# Nanobody design against a Sphingomonas response regulator

The target is a response regulator from Sphingomonas, possibly just one domain of it.

Target sequence: MCHALIIEDEPFIALGIQDLLEEQGVDTVDIAATEDEAVHSALSRQPDLITADVTLLDGNGPAAVGKIRDELGEIPVIYITGTPDRIPSLPRSSAILIKPFSAGLFRKTFAEAVEGEASGC

Starting nanobody, numbered sequentially along the chain: QVQLQESGGGLVQAGGSLRLSCAASGQPSSLLLMGWFRQAPGKEREFVALIRRSDGSAYYADSVQGRFTISRDNAETTVYLQMNSLKPEDTAVYYCAALSRGGDSGWSLPEYWGQGTQVTVSS

Folding the sequences together gives this model.
């Protein structure tokens, strides 16, 4: 069973990402629109993969991911950003998608993010 | 290519109802999501409602929850926005929007937009 957490405050994008994840065989998803919701969701049900928008209206994705990893350990993360120079370094088990991106690029990035690690995907 | 055509806008008194329609043509089977945004004068465009193609589930902005209902026809090429208990603050241009699986704009914002239909709610 593969469970993903989507950290995104734009509903159109969040649900579009859910459809892309489901096409990759992800079984269940949670969506969080804020840093606090993301942390709560991850602690309630540990995700196998996180997709995180870098910028949220209330908080930011990297901060949410940091808190989640502090509690739960390494989880594969795909960061989604329109401003890639705001991520000065990427931790391992992290990938980046620059907006705008195609569905094909998403599929490739997903495969690389879950490749060979302790992901349930 | 997808083209979106809105209809059904107009003038209505506060407390009244209005139903918007959005017809998709071209390649509508490529769409993942359809929905509605609105823009009041001097404000940023804001999300109103969407419906998922895959399971027909609907999602709403907090400001319209319980008053607006999004639905679709059996062919899944037309979506409707039933707007009840309208308030003057609902006055805006309403835009149909859609997101496809791999358009040129990618996945940062809705890829396709209608031209908009005016809804005016008088007090």
């Amino acid at each position: 069973m593969c469970h993903a957490l989507i950290i995104e405050d734009e509903p159109f994008i969040a649900l579009g990402i859910q459809d892309l994840l489901e096409e990759q065989g992800v079984d269940t998803v949670d969506i969080a629109a804020t840093e606090d919701e993301a942390v709560h969701s991850a602690l309630s049900r540990q995700p196998d993969l996180i997709t995180a928008d870098v910028t949220l209206l209330d908080g930011n994705g990297p901060a949410a991911v940091g808190k989640i990893r502090d509690e739960l350990g390494e989880i594969p993360v795909i960061y989604i950003t329109g401003t890639p120079d705001r991520i000065p370094s990427l931790p391992r088990s992290s990938a980046i998608l620059i907006k705008p991106f195609s569905a094909g690029l998403f599929r490739k990035t997903f495969a690389e993010a879950v490749e060979g690690e302790a992901s349930g995907c | 290519q997808v083209q979106l055509q809105e209809s059904g806008g107009g003038l209505v008194q506060a407390g009244g109802s209005l139903r918007l329609s959005c017809a998709a043509s071209g390649q509508p089977s490529s769409l993942l999501l359809m929905g509605w945004f609105r823009q009041a004068p001097g404000k940023e465009r804001e999300f109103v409602a969407l419906i998922r193609r895959s399971d027909g589930s609907a999602y709403y902005a907090d400001s319209v929850q319980g008053r607006f209902t999004i639905s679709r026809d059996n062919a899944e090429t037309t979506v409707y926005l039933q707007m009840n208990s309208l308030k003057p603050e609902d006055t805006a241009v309403y835009y149909c929007a859609a997101l496809s699986r791999g358009g040129d704009s990618g996945w940062s914002l809705p890829e396709y937009w209608g031209q908009g239909t005016q809804v005016t709610v008088s007090s």

All structures and binding outcomes here are computed predictions, with no affinity measurements behind them.

## Design 1: Leu33Tyr + Gly106Ser

With Leu33Tyr in CDR1 and Gly106Ser in CDR3, the nanobody is predicted to bind much more weakly than the starting design. Leu33 originally packs against target Phe12 and Leu15, while Gly106 only grazes target Pro100 and Phe101. The mutant cannot be placed reliably on the target, so its contacts are unknown. The starting sequence remains the working design.

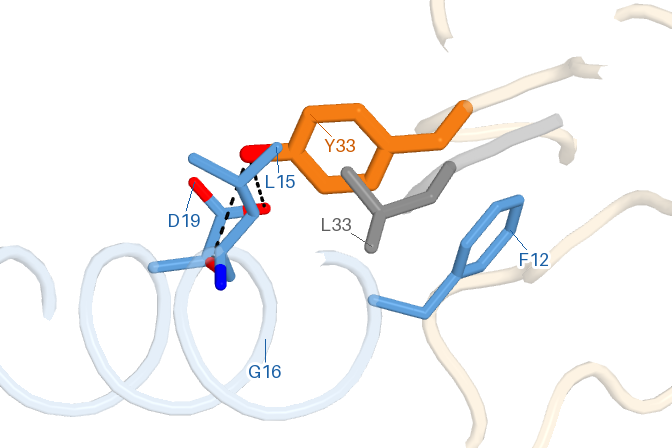
Leu33Tyr near target Phe12, Leu15, Gly16 and Asp19, with the old side chain gray, the new one orange and target residues blue. Dashes in these pictures mark polar contacts in a single prediction; a bond that most other predictions lack is treated as absent in the text.

## Design 2: Gly106Ser

Gly106Ser alone leaves predicted binding essentially unchanged. Like glycine, the serine just brushes target Pro100 and Phe101, and it is not kept. Its neutrality points to Leu33Tyr as the main problem in design 1, perhaps because a tyrosine ring is too large for the space beside target Phe12 and Leu15.

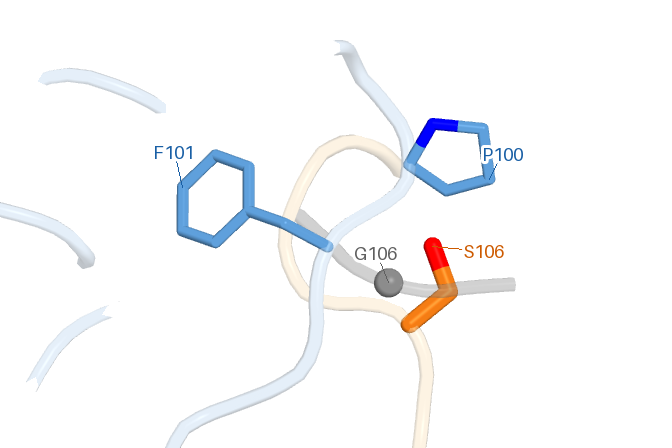
Gly106Ser beside target Pro100 and Phe101.

## Design 3: Leu32Tyr

Leu32Tyr reduces predicted binding. The CDR1 leucine rests against Asp19 on a target helix, whereas the tyrosine variant has no dependable pose. A long, rigid ring may fit poorly against this helix, and the working design keeps leucine.

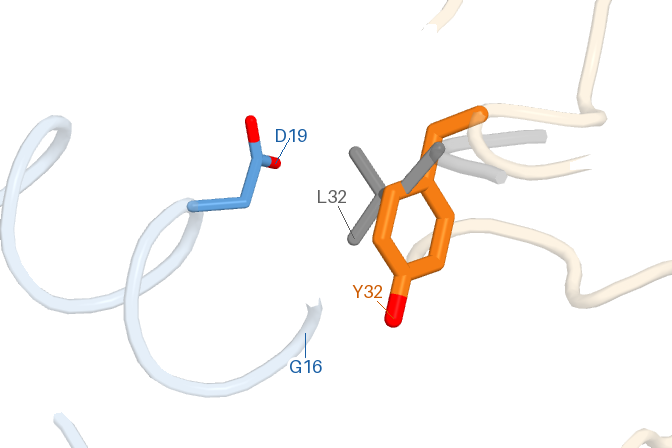
Leu32Tyr near target Gly16 and Asp19.

## Design 4: Leu32Ile + Leu109Phe

Carrying Leu32Ile + Leu109Phe, the nanobody is predicted to bind more tightly. Ile32 preserves the leucine's contact with target Asp19. In CDR3, Leu109 hardly reaches target Ile13, but Phe109 packs against both Ile13 and target Phe101. Better coverage of this hydrophobic patch is the likelier source of the gain, although the two mutations are not separated here. Both enter the working design.

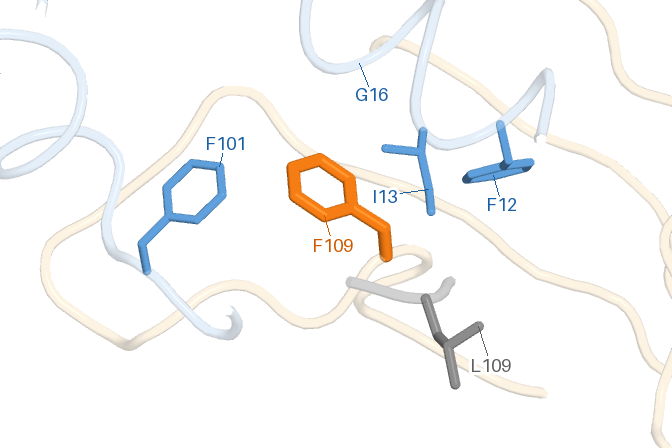
Leu109Phe among target Phe12, Ile13, Gly16 and Phe101.

## Design 5: Ser54Arg + Arg101Trp + Ser108Ala + Glu111Tyr

Predicted binding improves with Ser54Arg + Arg101Trp + Ser108Ala + Glu111Tyr. In CDR2, Ser54 has no stable contact, while Arg54 forms salt bridges with target Asp19 and Glu22. In CDR3, Arg101 gives up its salt bridges to target Asp19 and Glu23, and Trp101 instead lies against target Leu20 and Ala103. The acidic patch thus keeps a positive partner while more nonpolar surface is covered.

Where Ser108 only skims target Pro100, Ala108 packs on target Phe101 and forms a main-chain hydrogen bond with it, replacing one made by the binder's Trp107. Tyr111 reaches target Phe12 and Ile13, whereas Glu111 has no lasting contact.

Elsewhere, the binder's Pro110 leaves target Phe12 and framework Phe47 picks it up. Binder Leu99 gains target Ile13, and binder Asp104 gains a backbone hydrogen bond to target Ser102. No single mutation can be credited, and all four are carried forward.

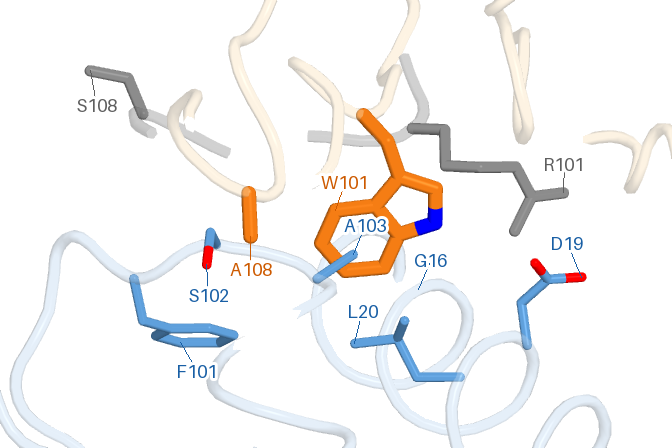
Arg101Trp and Ser108Ala near target Asp19, Leu20, Phe101, Ser102 and Ala103, with the old binder laid onto the new pose.

## Design 6: Trp107Lys

The Trp107Lys variant is predicted to bind more weakly than the working design. Either side chain packs against target Pro100, but two contacts elsewhere disappear: binder Leu99 with target Ile13, and the hydrogen bond from binder Asp104 to target Ser102. The broad indole ring may steady CDR3 in a way that a flexible lysine cannot. Trp107 stays.

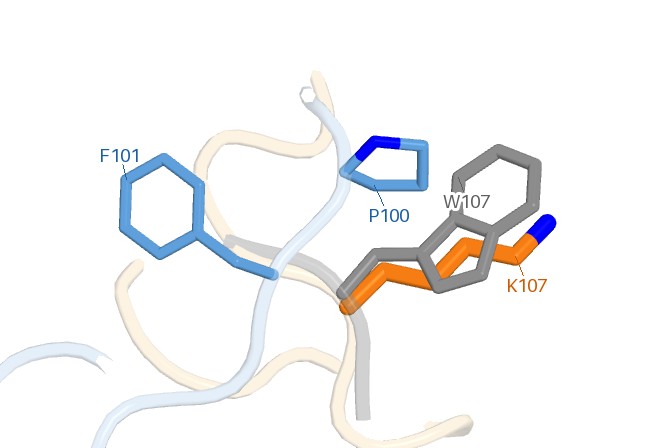
Trp107Lys beside target Pro100 and Phe101.

## Design 7: Phe109Leu + Tyr111Arg

Phe109Leu + Tyr111Arg lowers predicted binding. In the working design, Phe109 sits among target Ile13, Gly16, Ile17, Leu20 and Phe101, while the smaller leucine scarcely reaches Ile13. Arg111 makes no consistent contact where tyrosine covers target Phe12 and Ile13, and binder Leu99 also loses Ile13. The loss of hydrophobic packing plausibly explains the result and agrees with design 4, though each mutation's share is unknown. Neither is kept.

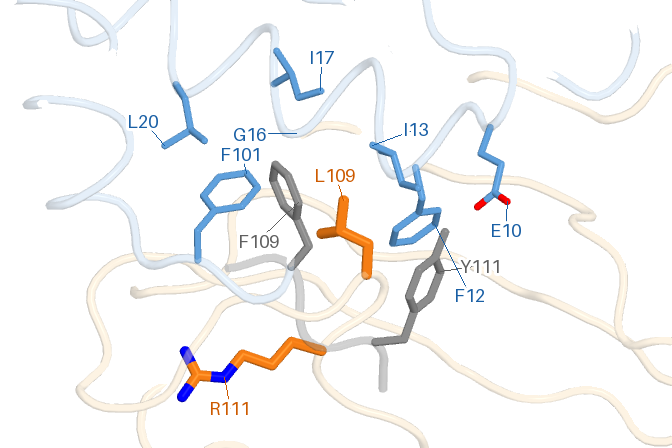
Phe109Leu and Tyr111Arg with target Phe12, Ile13, Gly16, Ile17, Leu20 and Phe101.

## Design 8: Gly103Tyr + Asp104Ser + Gly106Leu + Phe109Tyr

Predicted binding falls sharply with Gly103Tyr + Asp104Ser + Gly106Leu + Phe109Tyr, all in CDR3. The two glycines lie lightly against the target around Ser102 and Ala103, and their larger replacements add no firm contact. Ser104 loses the aspartate's salt bridge to target Arg107, its hydrogen bond to target Ser102 and its packing on target Gly104.

Tyr109 retains only target Ile13, which binder Leu99 no longer contacts. The added hydroxyl may be hard to bury in a nonpolar pocket, but any of the four mutations could contribute. The working design is unchanged.

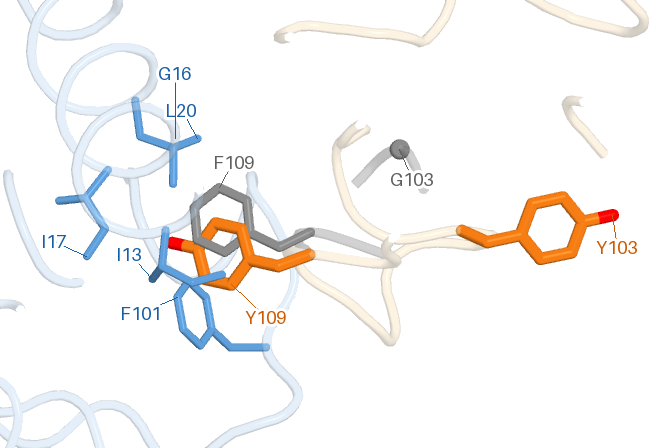
Phe109Tyr and Gly103Tyr, shown with target Ile13, Gly16, Ile17, Leu20 and Phe101.

## Design 9: Leu33Ala

With Leu33Ala, the nanobody is predicted to bind more tightly. Alanine keeps the contact with target Phe12 and gives up target Leu15, which the binder's Ile32 takes over. Binder Trp101 gains target Asp19, and binder Gly106 forms a main-chain hydrogen bond with target Ser102. Two contacts are lost: binder Ala97 with target Phe12, and binder Tyr111 with target Ile13.

A smaller side chain may let the surrounding loops settle better on the target, which also fits the poor result with tyrosine at this position. Ala33 joins the working design.

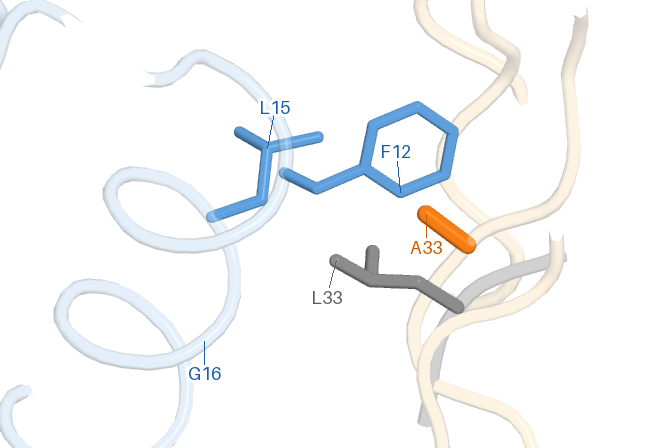
Leu33Ala near target Phe12, Leu15 and Gly16.

## Design 10: Leu99Phe

Leu99Phe greatly reduces predicted binding. Both side chains pack against target Phe12 and Ile13, so the visible changes lie further along CDR3. Binder Ala108 loses its hydrogen bond to target Phe101 and its contact with target Ser102, and binder Phe109 loses target Leu20. The bulkier ring probably nudges the loop out of place. Leucine is retained.

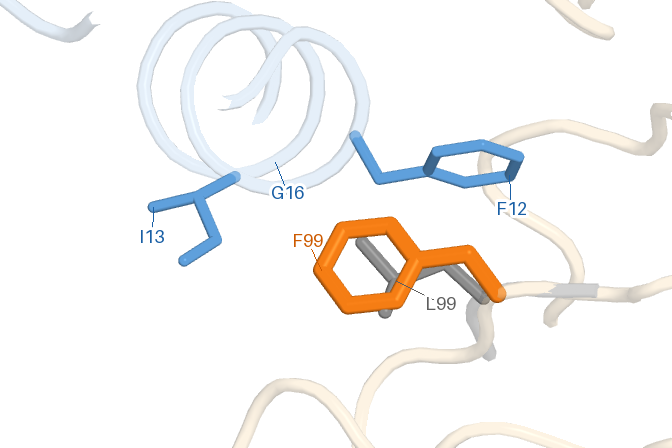
Leu99Phe beside target Phe12, Ile13 and Gly16.

## Design 11: Leu99Phe + Ser105Pro

The pair Leu99Phe + Ser105Pro is also predicted to bind far more weakly than the working design. Phe99 again contacts target Phe12 and Ile13, while Pro105 loses the serine's faint touch on target Ser102. The main-chain hydrogen bonds from binder Gly106 and Ala108 both disappear, as does the contact between binder Trp101 and target Asp19. Proline does not rescue Phe99, and both are discarded.

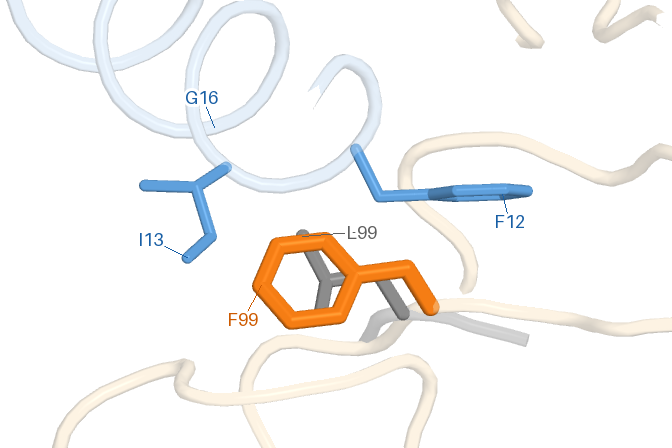
Leu99Phe, from the double mutant, with target Phe12, Ile13 and Gly16.

## Design 12: Ile32Thr + Gly35Asp + Phe109Trp + Tyr111Ala

Ile32Thr + Gly35Asp + Phe109Trp + Tyr111Ala leaves predicted binding much reduced. In the working design, Ile32 packs on target Leu15 and Gly16, Gly35 just reaches target Phe12, Tyr111 packs on that same ring, and Phe109 fills its hydrophobic pocket. No trustworthy pose emerges for the mutant, so contacts cannot identify the cause. A charge beside target Phe12, crowding at binder position 109 and lost nonpolar packing are all possible. None of the four is adopted.

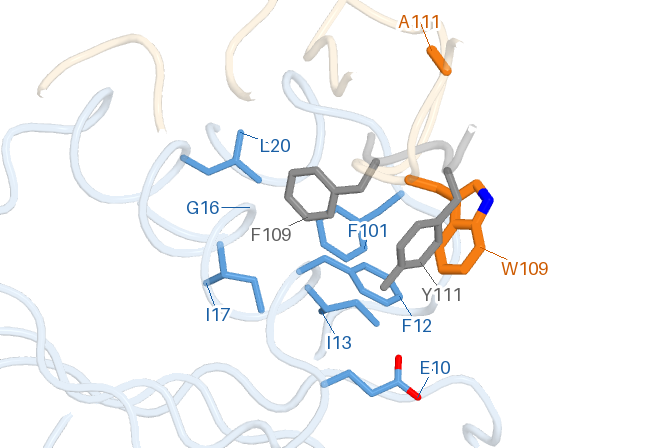
Phe109Trp and Tyr111Ala with target Phe12, Ile13, Gly16, Ile17, Leu20 and Phe101.

## Design 13: Ser105Pro

On its own, Ser105Pro is predicted to make the nanobody bind more weakly. Serine only brushes target Ser102, and proline has no stable contact. Binder Tyr111 regains target Ile13, but target Ser102 loses both its hydrogen bond with binder Gly106 and its packing with binder Ala108. Proline restricts the backbone and may distort this stretch of CDR3, so Ser105 remains.

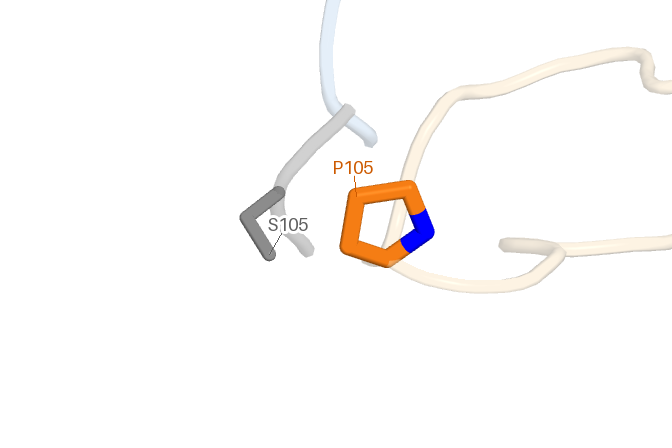
Ser105Pro with the old binder laid onto the new pose and no target residue close enough to be drawn.

## Design 14: Arg54Thr + Ala98Gly + Asp104Glu + Tyr111Trp

A large drop in predicted binding follows Arg54Thr + Ala98Gly + Asp104Glu + Tyr111Trp. Before mutation, Arg54 pairs with target Glu22, and Asp104 pairs with target Arg107 and hydrogen-bonds to target Ser102. Ala98 grazes target Phe12, and Tyr111 packs against it. Threonine cannot form a salt bridge, and glutamate keeps the charge but changes its reach. The mutant's pose is too uncertain to tell which change matters, and the working design stands.

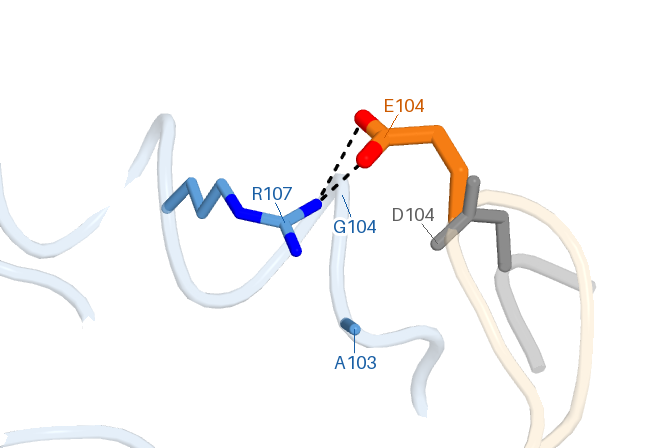
Asp104Glu near target Ala103, Gly104 and Arg107.

## Design 15: Leu99Phe + Trp107Lys

Combining Leu99Phe + Trp107Lys gives a nanobody predicted to bind much more weakly. Phe99 holds target Phe12 but loses Ile13. Trp107 spans target Lys99, Pro100 and Phe101, whereas lysine contacts only Pro100. Also lost are binder Trp101 with target Asp19, binder Phe109 with target Ile17, and the hydrogen bond from binder Gly106 to target Ser102. Each mutation is unfavorable alone, and neither is kept here.

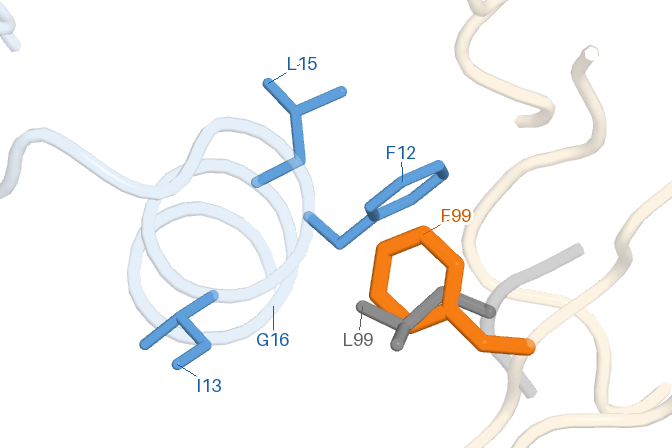
Leu99Phe near target Phe12, Ile13, Leu15 and Gly16.

## What the predictions favor

Design 9 is the best overall, with a confidently modelled interface and predicted binding much improved over the start. It carries Leu32Ile + Leu33Ala + Ser54Arg + Arg101Trp + Ser108Ala + Leu109Phe + Glu111Tyr.

Final sequence: QVQLQESGGGLVQAGGSLRLSCAASGQPSSLIAMGWFRQAPGKEREFVALIRRRDGSAYYADSVQGRFTISRDNAETTVYLQMNSLKPEDTAVYYCAALSWGGDSGWAFPYYWGQGTQVTVSS

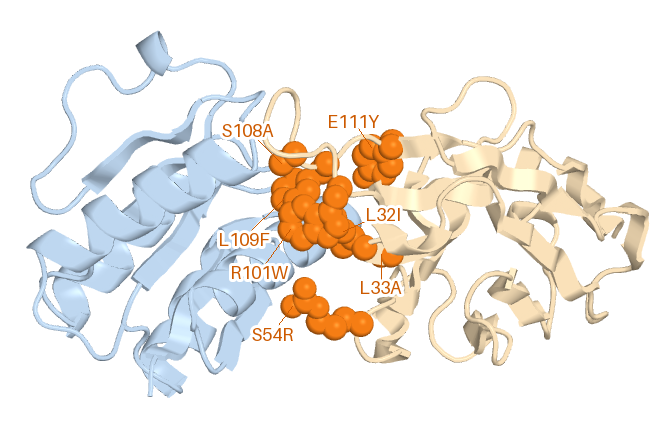
The whole final complex, with the target pale blue, the binder pale orange and side chains that differ from the start as orange spheres.

The predictions favor close nonpolar packing on the target helix from Pro11 to Leu20. Target Phe12 is central, surrounded by the binder's Ala33, Phe37, Phe47, Leu50, Leu99 and Tyr111, while binder Ile32, Leu50 and Tyr59 cover target Leu15. Side-chain size appears to matter: alanine is favored at binder position 33, an aliphatic residue at 32, leucine at 99, and phenylalanine at 109 for the pocket between this helix and target Phe101.

Around that core, the best model has complementary charges, with binder Arg52 and Arg54 at the target's Asp19/Glu22 patch and binder Asp104 opposite target Arg107. Binder Trp101 covers target Asp19 and Leu20. Along the target loop, binder Trp107 lies over Lys99 to Phe101, and the main chain of binder Gly106 and Ala108 bonds to target Ser102 and Phe101, respectively.

The predictions disfavor aromatic bulk at binder positions 32 and 99, and probably at 33, along with proline at 105 and lysine at 107. Replacing binder Asp104, Phe109 or Tyr111 also looks unfavorable, though that evidence comes only from combined mutations.